Mutating a minibinder against an Algoriphagus PemK/MazF family toxin

The binder covers a surface of strands and loops on its target, a PemK/MazF family toxin from a type II toxin-antitoxin system of an unclassified Algoriphagus. A run of basic residues crosses this surface, with exposed nonpolar side chains on either side. All structures and outcomes here are computed, not measured in an assay.

Target sequence: MEGFVKGSNVVVSFPFSDLSASKRRPALVLANAENGDYLLCQITSKSIKDKWAIALPEDQIIEGPLFKESNILANRILTADQRIILYKAGFVDPTFRRKVVEQIIQLIS

Starting binder, 76 residues: MEEYLEREFLRASAMYNRYADAIGGGASRRELRRMYEELKGFAERLLRAMRENGASERLIAEMEELLDNAFVMEPR

Structure prediction before any mutation:
């Protein structure tokens, strides 16, 4: 099946919660984790002075109609099956993606 | 009051899901902007009502997360 490349901004559908049928959440693809799994990082709109938040300026979003200036949360990593990744909504500059990866490496070193 | 606010949150969730699905379905930028503004207005008013009426921390957190996701997905 067609995969998602590193740097894609995707929308993910999580299972039912107590209060709603499902949630669509934006995320950044960090890696193909094989067997249909992907490593993702959360994207948030909140202006956060958290040391783990990496600002994503709008000009670093080089593809797609969406994704206003946001923040990547380097400490909010998850594994997701490709079946819950609904669609690609954008793509970030590869140099920016590498900065996110470097920040994650610092977190887990 | 909690039950009423929970029903209103489910309405906001449905609006958000329709908006997110419209993005994936290739809706025009103008349509997405219209849907986004309607969702944002409704959701912001509801969050304010939740805070003013002492809604549970859990419900407020759910509403805040919904708005955060919507803001990330604002049309360019």
């Amino acid at each position: 099946m067609e995969g998602f490349v590193k740097g894609s901004n995707v929308v993910v559908s999580f299972p039912f919660s107590d209060l709603s049928a499902s949630k669509r959440r934006p995320a950044l693809v960090l890696a193909n984790a094989e067997n249909g799994d992907y490593l993702l990082c959360q994207i948030t709109s909140k202006s956060i002075k958290d040391k783990w938040a990496i600002a994503l300026p709008e000009d670093q979003i080089i593809e797609g109609p969406l994704f206003k200036e946001s923040n990547i949360l380097a400490n909010r990593i998850l594994t997701a099956d490709q079946r819950i990744i609904l669609y690609k909504a954008g793509f970030v500059d590869p140099t920016f993606r590498r900065k996110v990866v470097e920040q994650i490496i610092q977190l887990i070193s | 009051m909690e039950e009423y606010l929970e029903r209103e949150f489910l309405r906001a969730s449905a609006m958000y899901n329709r908006y997110a699905d419209a993005i994936g379905g290739g809706a025009s930028r103008r349509e997405l902007r219209r849907m986004y503004e309607e969702l944002k207005g409704f959701a912001e008013r509801l969050l304010r009502a939740m805070r003013e009426n002492g809604a549970s921390e859990r419900l407020i957190a759910e509403m805040e997360e919904l708005l955060d996701n919507a803001f990330v997905m604002e049309p360019r």

At the outset, binder helix 1 lies against target Leu19, Arg24 and Tyr87. Helix 3 passes target Lys23, Arg25, Pro26 and Ile43 to Lys46, and the binder's tail follows the target loop from Gly64 to Lys68. Each step mutates the parent sequence, meaning the best binder so far, and is compared with it.

(1) D21S+L32M+R76K makes the modelled interaction far weaker, and no reliable pose emerges. In the parent, binder Asp21 pairs with target Arg24, while Arg76 forms a salt bridge with target Glu58 and hydrogen bonds to the nearby loop backbone. Binder Leu32 has no steady contact. Disturbing two charged anchors may explain the loss, though no mutation is isolated.

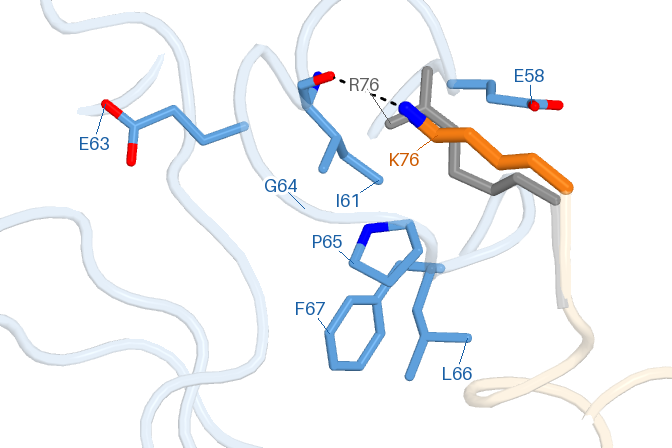
R76K beside target Glu58, Ile61 and Glu63 to Phe67, with the old side chain gray, the new one orange and target residues blue. Dashes in these pictures mark polar contacts in a single prediction; the text follows the consensus of the predictions, so the two can differ.

(2) With G24H, the modelled interaction weakens. In helix 1, histidine rests against target Tyr87, which glycine only grazes. Elsewhere the binder gains contacts with target Pro65 and Ile61, but its Met73 leaves target Pro26. These exchanges offer no clear explanation.

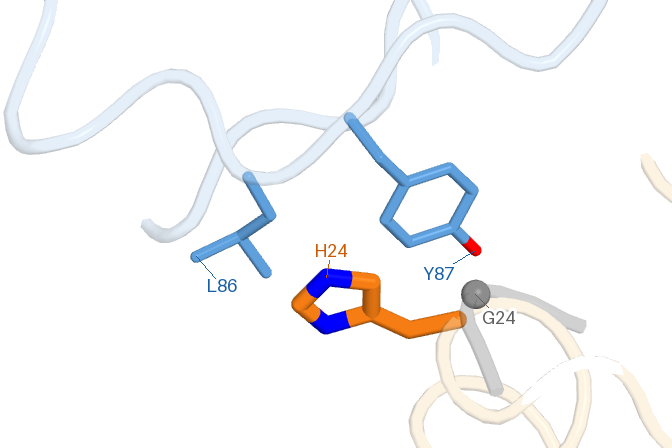
G24H with target Leu86 and Tyr87.

(3) E62Y+E65D+R76T leaves the modelled interaction essentially unchanged, and the parent stays. Binder Tyr62 gives up the salt bridge to target Lys23 but adds packing on target Phe16 and Asp18, with a hydrogen bond to the latter. Binder Asp65 keeps both salt bridges, to target Lys23 and Arg25. Of arginine's network, Thr76 retains only a hydrogen bond to the backbone of target Pro65. Gains and losses may cancel.

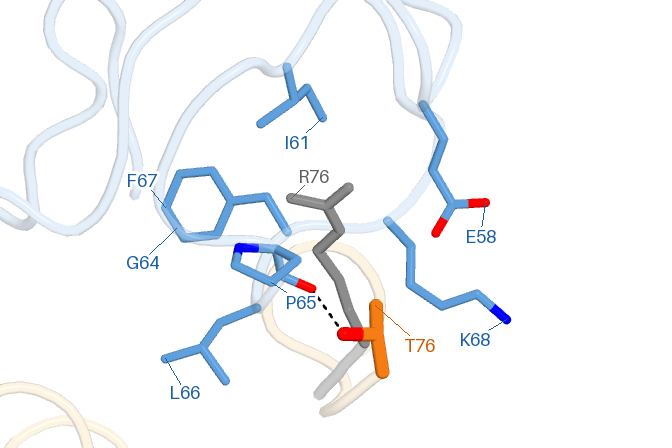
R76T with target Glu58, Ile61 and Gly64 to Lys68.

(4) A20S+E65D+M73P gives a weaker modelled interaction, with no dependable pose from which to read new contacts. In the parent, binder Ala20 lies against target Arg24, and Met73 covers target Val11 and Pro26. Proline lacks both methionine's reach and an amide hydrogen, so it could disturb the end of helix 3, but its share is unresolved.

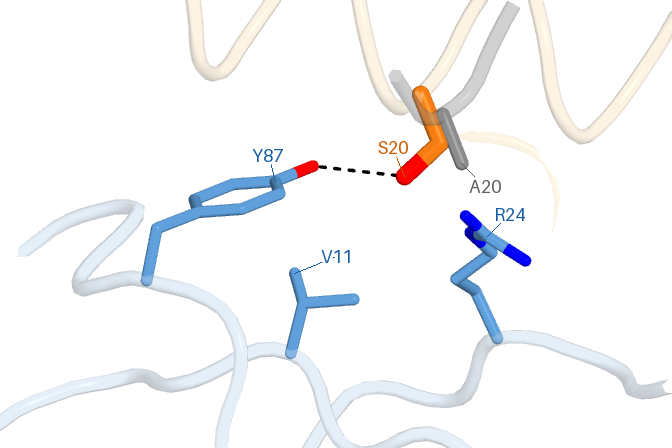
A20S with target Val11, Arg24 and Tyr87.

(5) The modelled interaction gets weaker under R58F+E62L+E74D. In helix 3, binder position 58 moves from target Leu19 to Asp18, and Leu62 keeps Leu19 but cannot pair with target Lys23. Binder Asp74 preserves the salt bridge to target Lys68, yet neighbouring Met73 and Arg76 lose contacts. A less well seated tail is one possible cause.

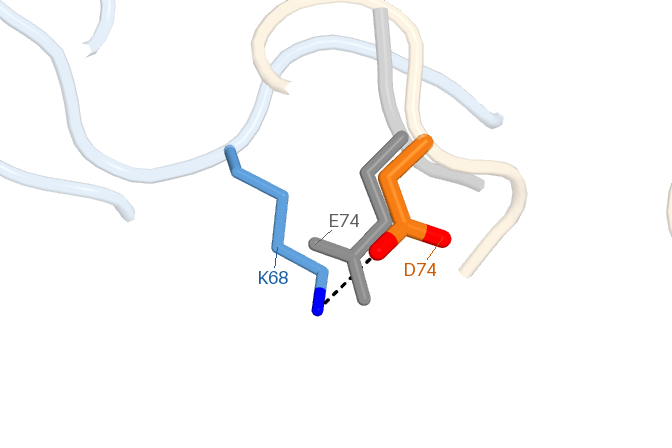
E74D with target Lys68.

(6) G24K also weakens the modelled interaction. Lysine packs against target Tyr87 and binder Asn69 gains a hydrogen bond to the backbone of target Arg24, while binder Met73 again leaves target Pro26. On this parent, touching Tyr87 from position 24 is apparently not enough to help.

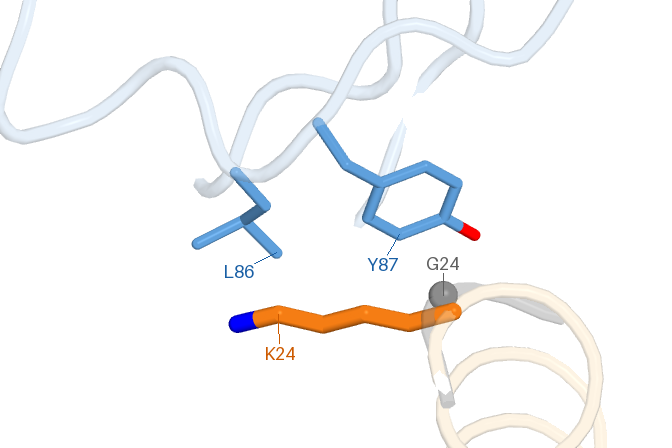
G24K with target Leu86 and Tyr87.

(7) E62P has no appreciable effect on the modelled interaction and is not kept. Proline loses the salt bridge to target Lys23 and scarcely reaches target Leu19. The glutamate therefore seems dispensable, perhaps because binder Glu65 also pairs with Lys23.

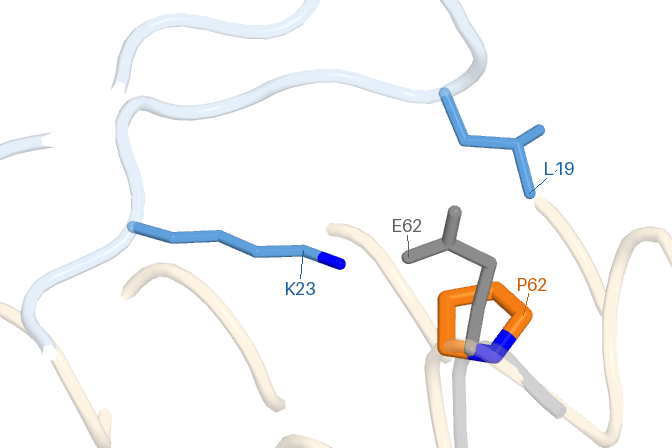
E62P with target Leu19 and Lys23.

(8) D21N yields a weaker modelled interaction. The salt bridge from helix 1 to target Arg24 becomes a hydrogen bond, and binder Asn17 adds another to that arginine. Since asparagine is nearly the same shape as aspartate, the negative charge is probably what matters.

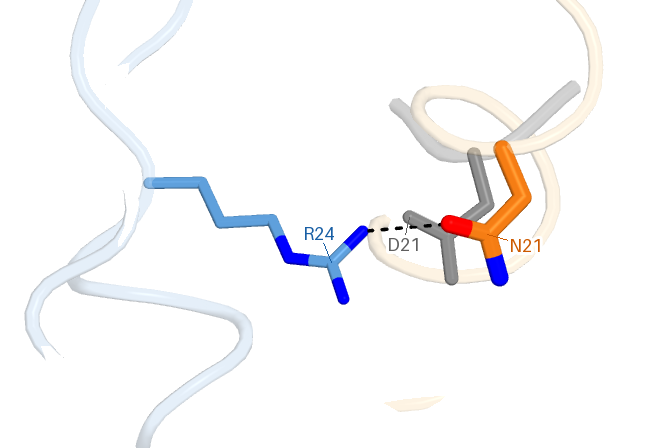
D21N with target Arg24.

(9) With E65D alone, the modelled interaction gets stronger, and this variant becomes the parent sequence. Both acids bridge target Lys23 and Arg25, so the contacts do not explain the gain. The shorter side chain may hold its charge in place with less flexibility, a benefit that the accompanying mutations could have masked in steps 3 and 4.

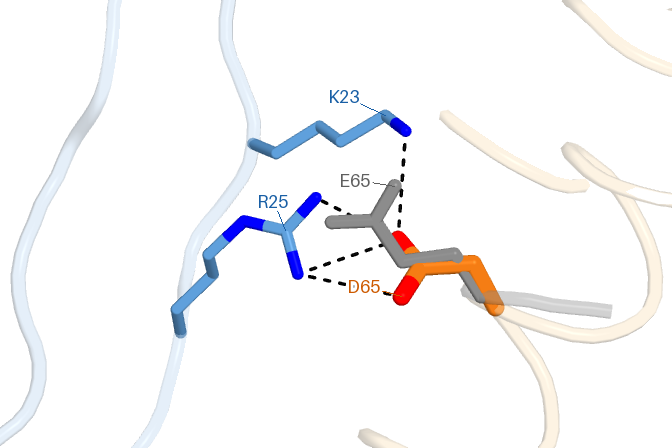
E65D with target Lys23 and Arg25.

(10) A20S+M50A+E74H weakens the modelled interaction. Binder Ser20 adds side-chain hydrogen bonds to target Arg24 and Tyr87, and position 50 in helix 2 remains without steady contact. His74 still lies against target Lys68 but loses the salt bridge, and binder Arg76 loses its own with target Glu58. The missing charge pairs may outweigh the new bonds.

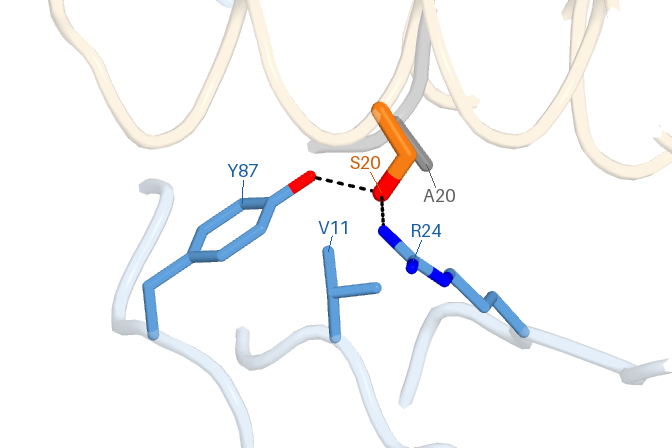
A20S with target Val11, Arg24 and Tyr87.

(11) N17I+A20S+R58Y strengthens the modelled interaction, and all three mutations are carried forward. Binder Ile17 gives up a hydrogen bond to the backbone of target Ser22 but still packs on target Arg24, whose aliphatic stem suits a nonpolar neighbour. Binder Ser20 again bonds to Arg24 and Tyr87. Tyr58 settles against target Asp18 and Leu19, where this parent's arginine has no steady contact. Any of these could contribute.

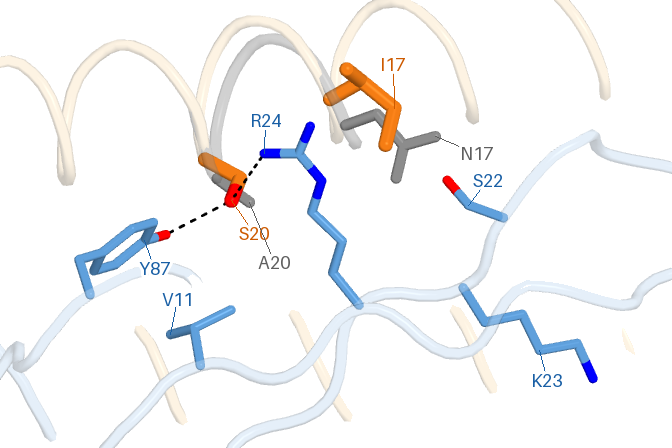
A20S and N17I with target Val11, Ser22 to Arg24 and Tyr87.

(12) After D65N+N69F+R76L, the modelled interaction is weaker. Binder Asn65 loses the salt bridges to target Lys23 and Arg25, while Phe69 covers target Arg25 and Pro26 as asparagine does. Leu76 packs on target Glu58 and Leu66 but makes none of arginine's hydrogen bonds. The lost charge at 65 is a plausible cause, since threonine at 76 is tolerated in step 3.

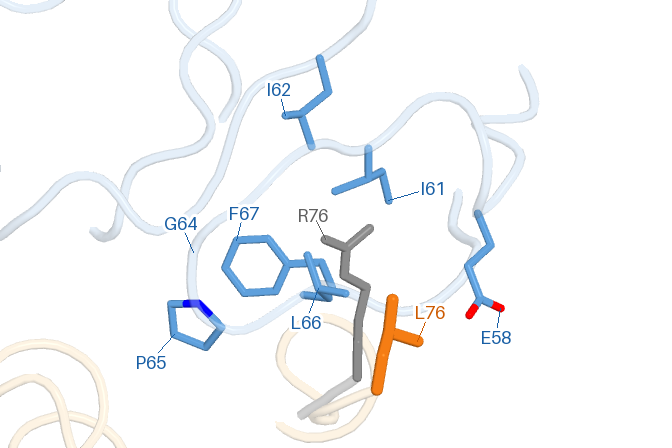
R76L with target Glu58, Ile61, Ile62 and Gly64 to Phe67.

(13) E74H by itself makes the modelled interaction weaker. Histidine stays against target Lys68, but the salt bridge and a backbone hydrogen bond with target Phe67 disappear. Together with step 10, this suggests that a largely neutral ring is a poor substitute for an acid here.

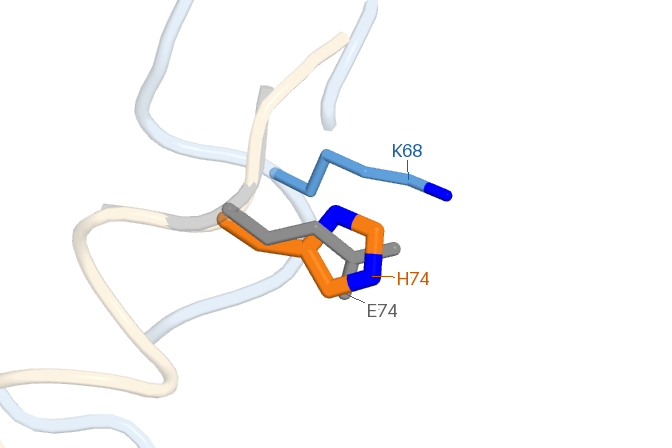
E74H with target Lys68.

(14) S20D+E62W+P75F sharply weakens the modelled interaction, and the binder's placement becomes uncertain. In the parent, binder Ser20 fits against target Arg24 and Tyr87, Glu62 meets target Leu19 and Lys23, and Pro75 rests on target Leu66. All three replacements are larger and may crowd these sites, although no pose confirms this.

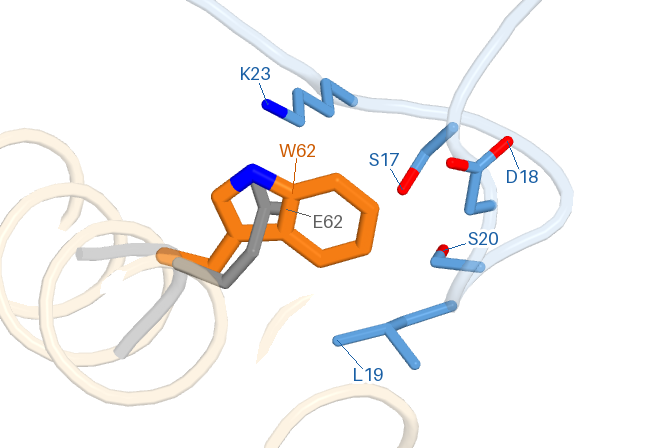
E62W, laid onto the parent's pose, with target Ser17 to Ser20 and Lys23.

(15) The modelled interaction weakens with L59I+E64W+D68A. In helix 3, Ile59 gains packing on target Leu19, and Trp64, like the glutamate before it, finds no steady partner. Ala68 hardly reaches target Thr44 and Ser45, to which aspartate hydrogen bonds, and loses target Lys46. Removing that polar network is the likeliest cause, though it is not tested alone.

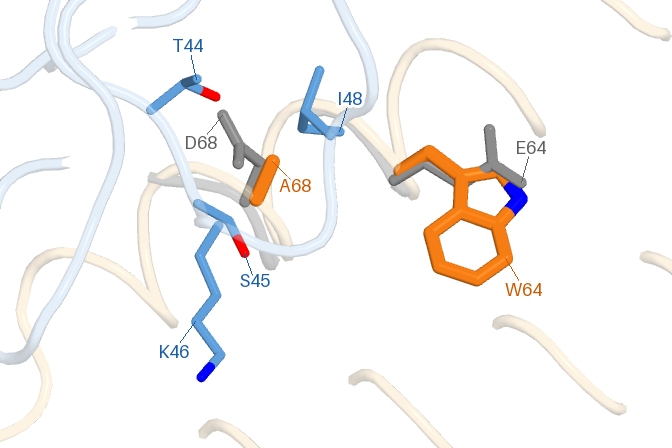
D68A and E64W with target Thr44, Ser45, Lys46 and Ile48.

(16) S13N+G24H+F71N produces a stronger modelled interaction and becomes the parent sequence. Where serine only brushes target Ser20, binder Asn13 packs on target Phe16 and hydrogen bonds to the backbone of target Ser22. Binder His24 meets target Tyr87, and Asn71 largely withdraws from target Ser45. Binder Phe9 and Met73 also gain contacts, with target Phe16 and Phe67 respectively. Because G24H alone is unfavorable in step 2, the gain may come from its companions or depend on the changed background.

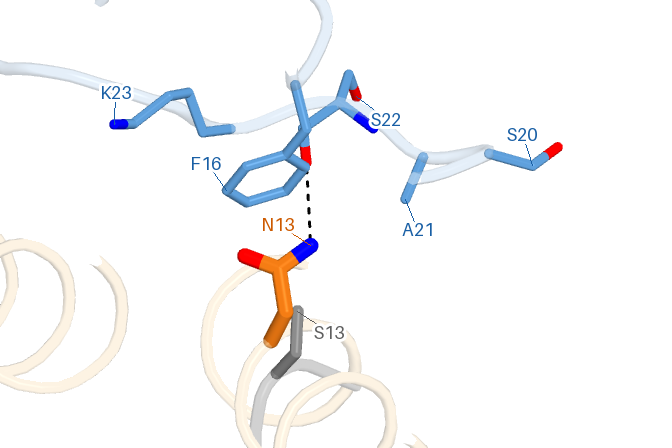
S13N with target Phe16 and Ser20 to Lys23.

(17) Under S20Y+D65R+V72F, the modelled interaction gets much weaker and no convincing pose remains. Tyrosine replaces the small binder serine against target Arg24 and Tyr87, and arginine replaces the acid facing target Lys23 and Arg25. Phenylalanine replaces a valine enclosed by target Pro26, Ile43 to Ser45 and Phe67. Crowding and charge repulsion are both plausible but cannot be separated.

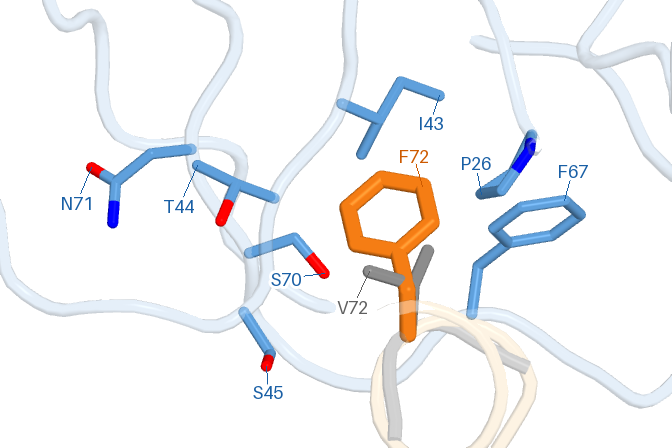
V72F, laid onto the parent's pose, with target Pro26, Ile43 to Ser45, Phe67, Ser70 and Asn71.

(18) F9Y leaves the modelled interaction about the same, so the parent is retained. In helix 1, tyrosine keeps target Leu19 but loses target Phe16, as does binder Asn13. Binder Tyr58 gains a hydrogen bond to target Asp18, among other small shifts that may compensate.

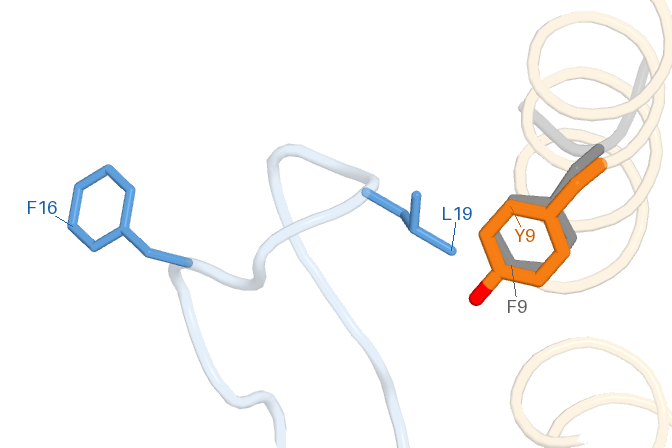
F9Y with target Phe16 and Leu19.

The best design is that of step 16, carrying S13N+N17I+A20S+G24H+R58Y+E65D+F71N. Its predicted interface is confident, and its modelled interaction is far stronger than that of the starting binder.

Final binder: MEEYLEREFLRANAMYIRYSDAIHGGASRRELRRMYEELKGFAERLLRAMRENGASEYLIAEMEDLLDNANVMEPR

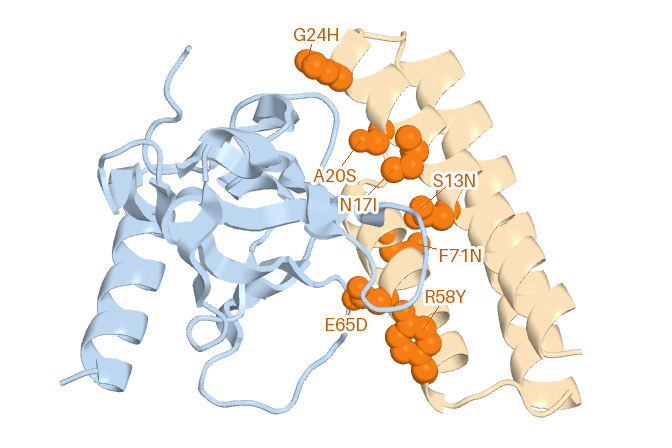
The final complex, with the target pale blue, the binder pale orange and side chains that differ from the start as orange spheres.

The predictions favor acids facing the target's basic residues: binder Asp21 at target Arg24, Asp65 between target Lys23 and Arg25, and Glu74 at target Lys68. Single mutations support the charge at 21 and 74 and the shorter acid at 65, whereas binder positions 9 and 62 tolerate the single changes tried.

Evidence for the rest comes from combined mutations and modelled contacts. It favors a small residue at binder position 20, with serine able to bond to target Arg24 and Tyr87, and hydrogen-bonding side chains at 13 and 68, for the backbone of target Ser22 and for target Thr44 and Ser45. Binder Ile17 and Tyr58 supply packing against target Arg24 and Asp18, while Val72 and Met73 cover the patch around target Pro26 and Phe67. Binder Arg76 bonds extensively to the target loop, although it is not shown to be essential. On these predictions, a binder should avoid neutralizing or reversing the key acids and, more tentatively, avoid bulk at positions 20 and 72 or proline at 73.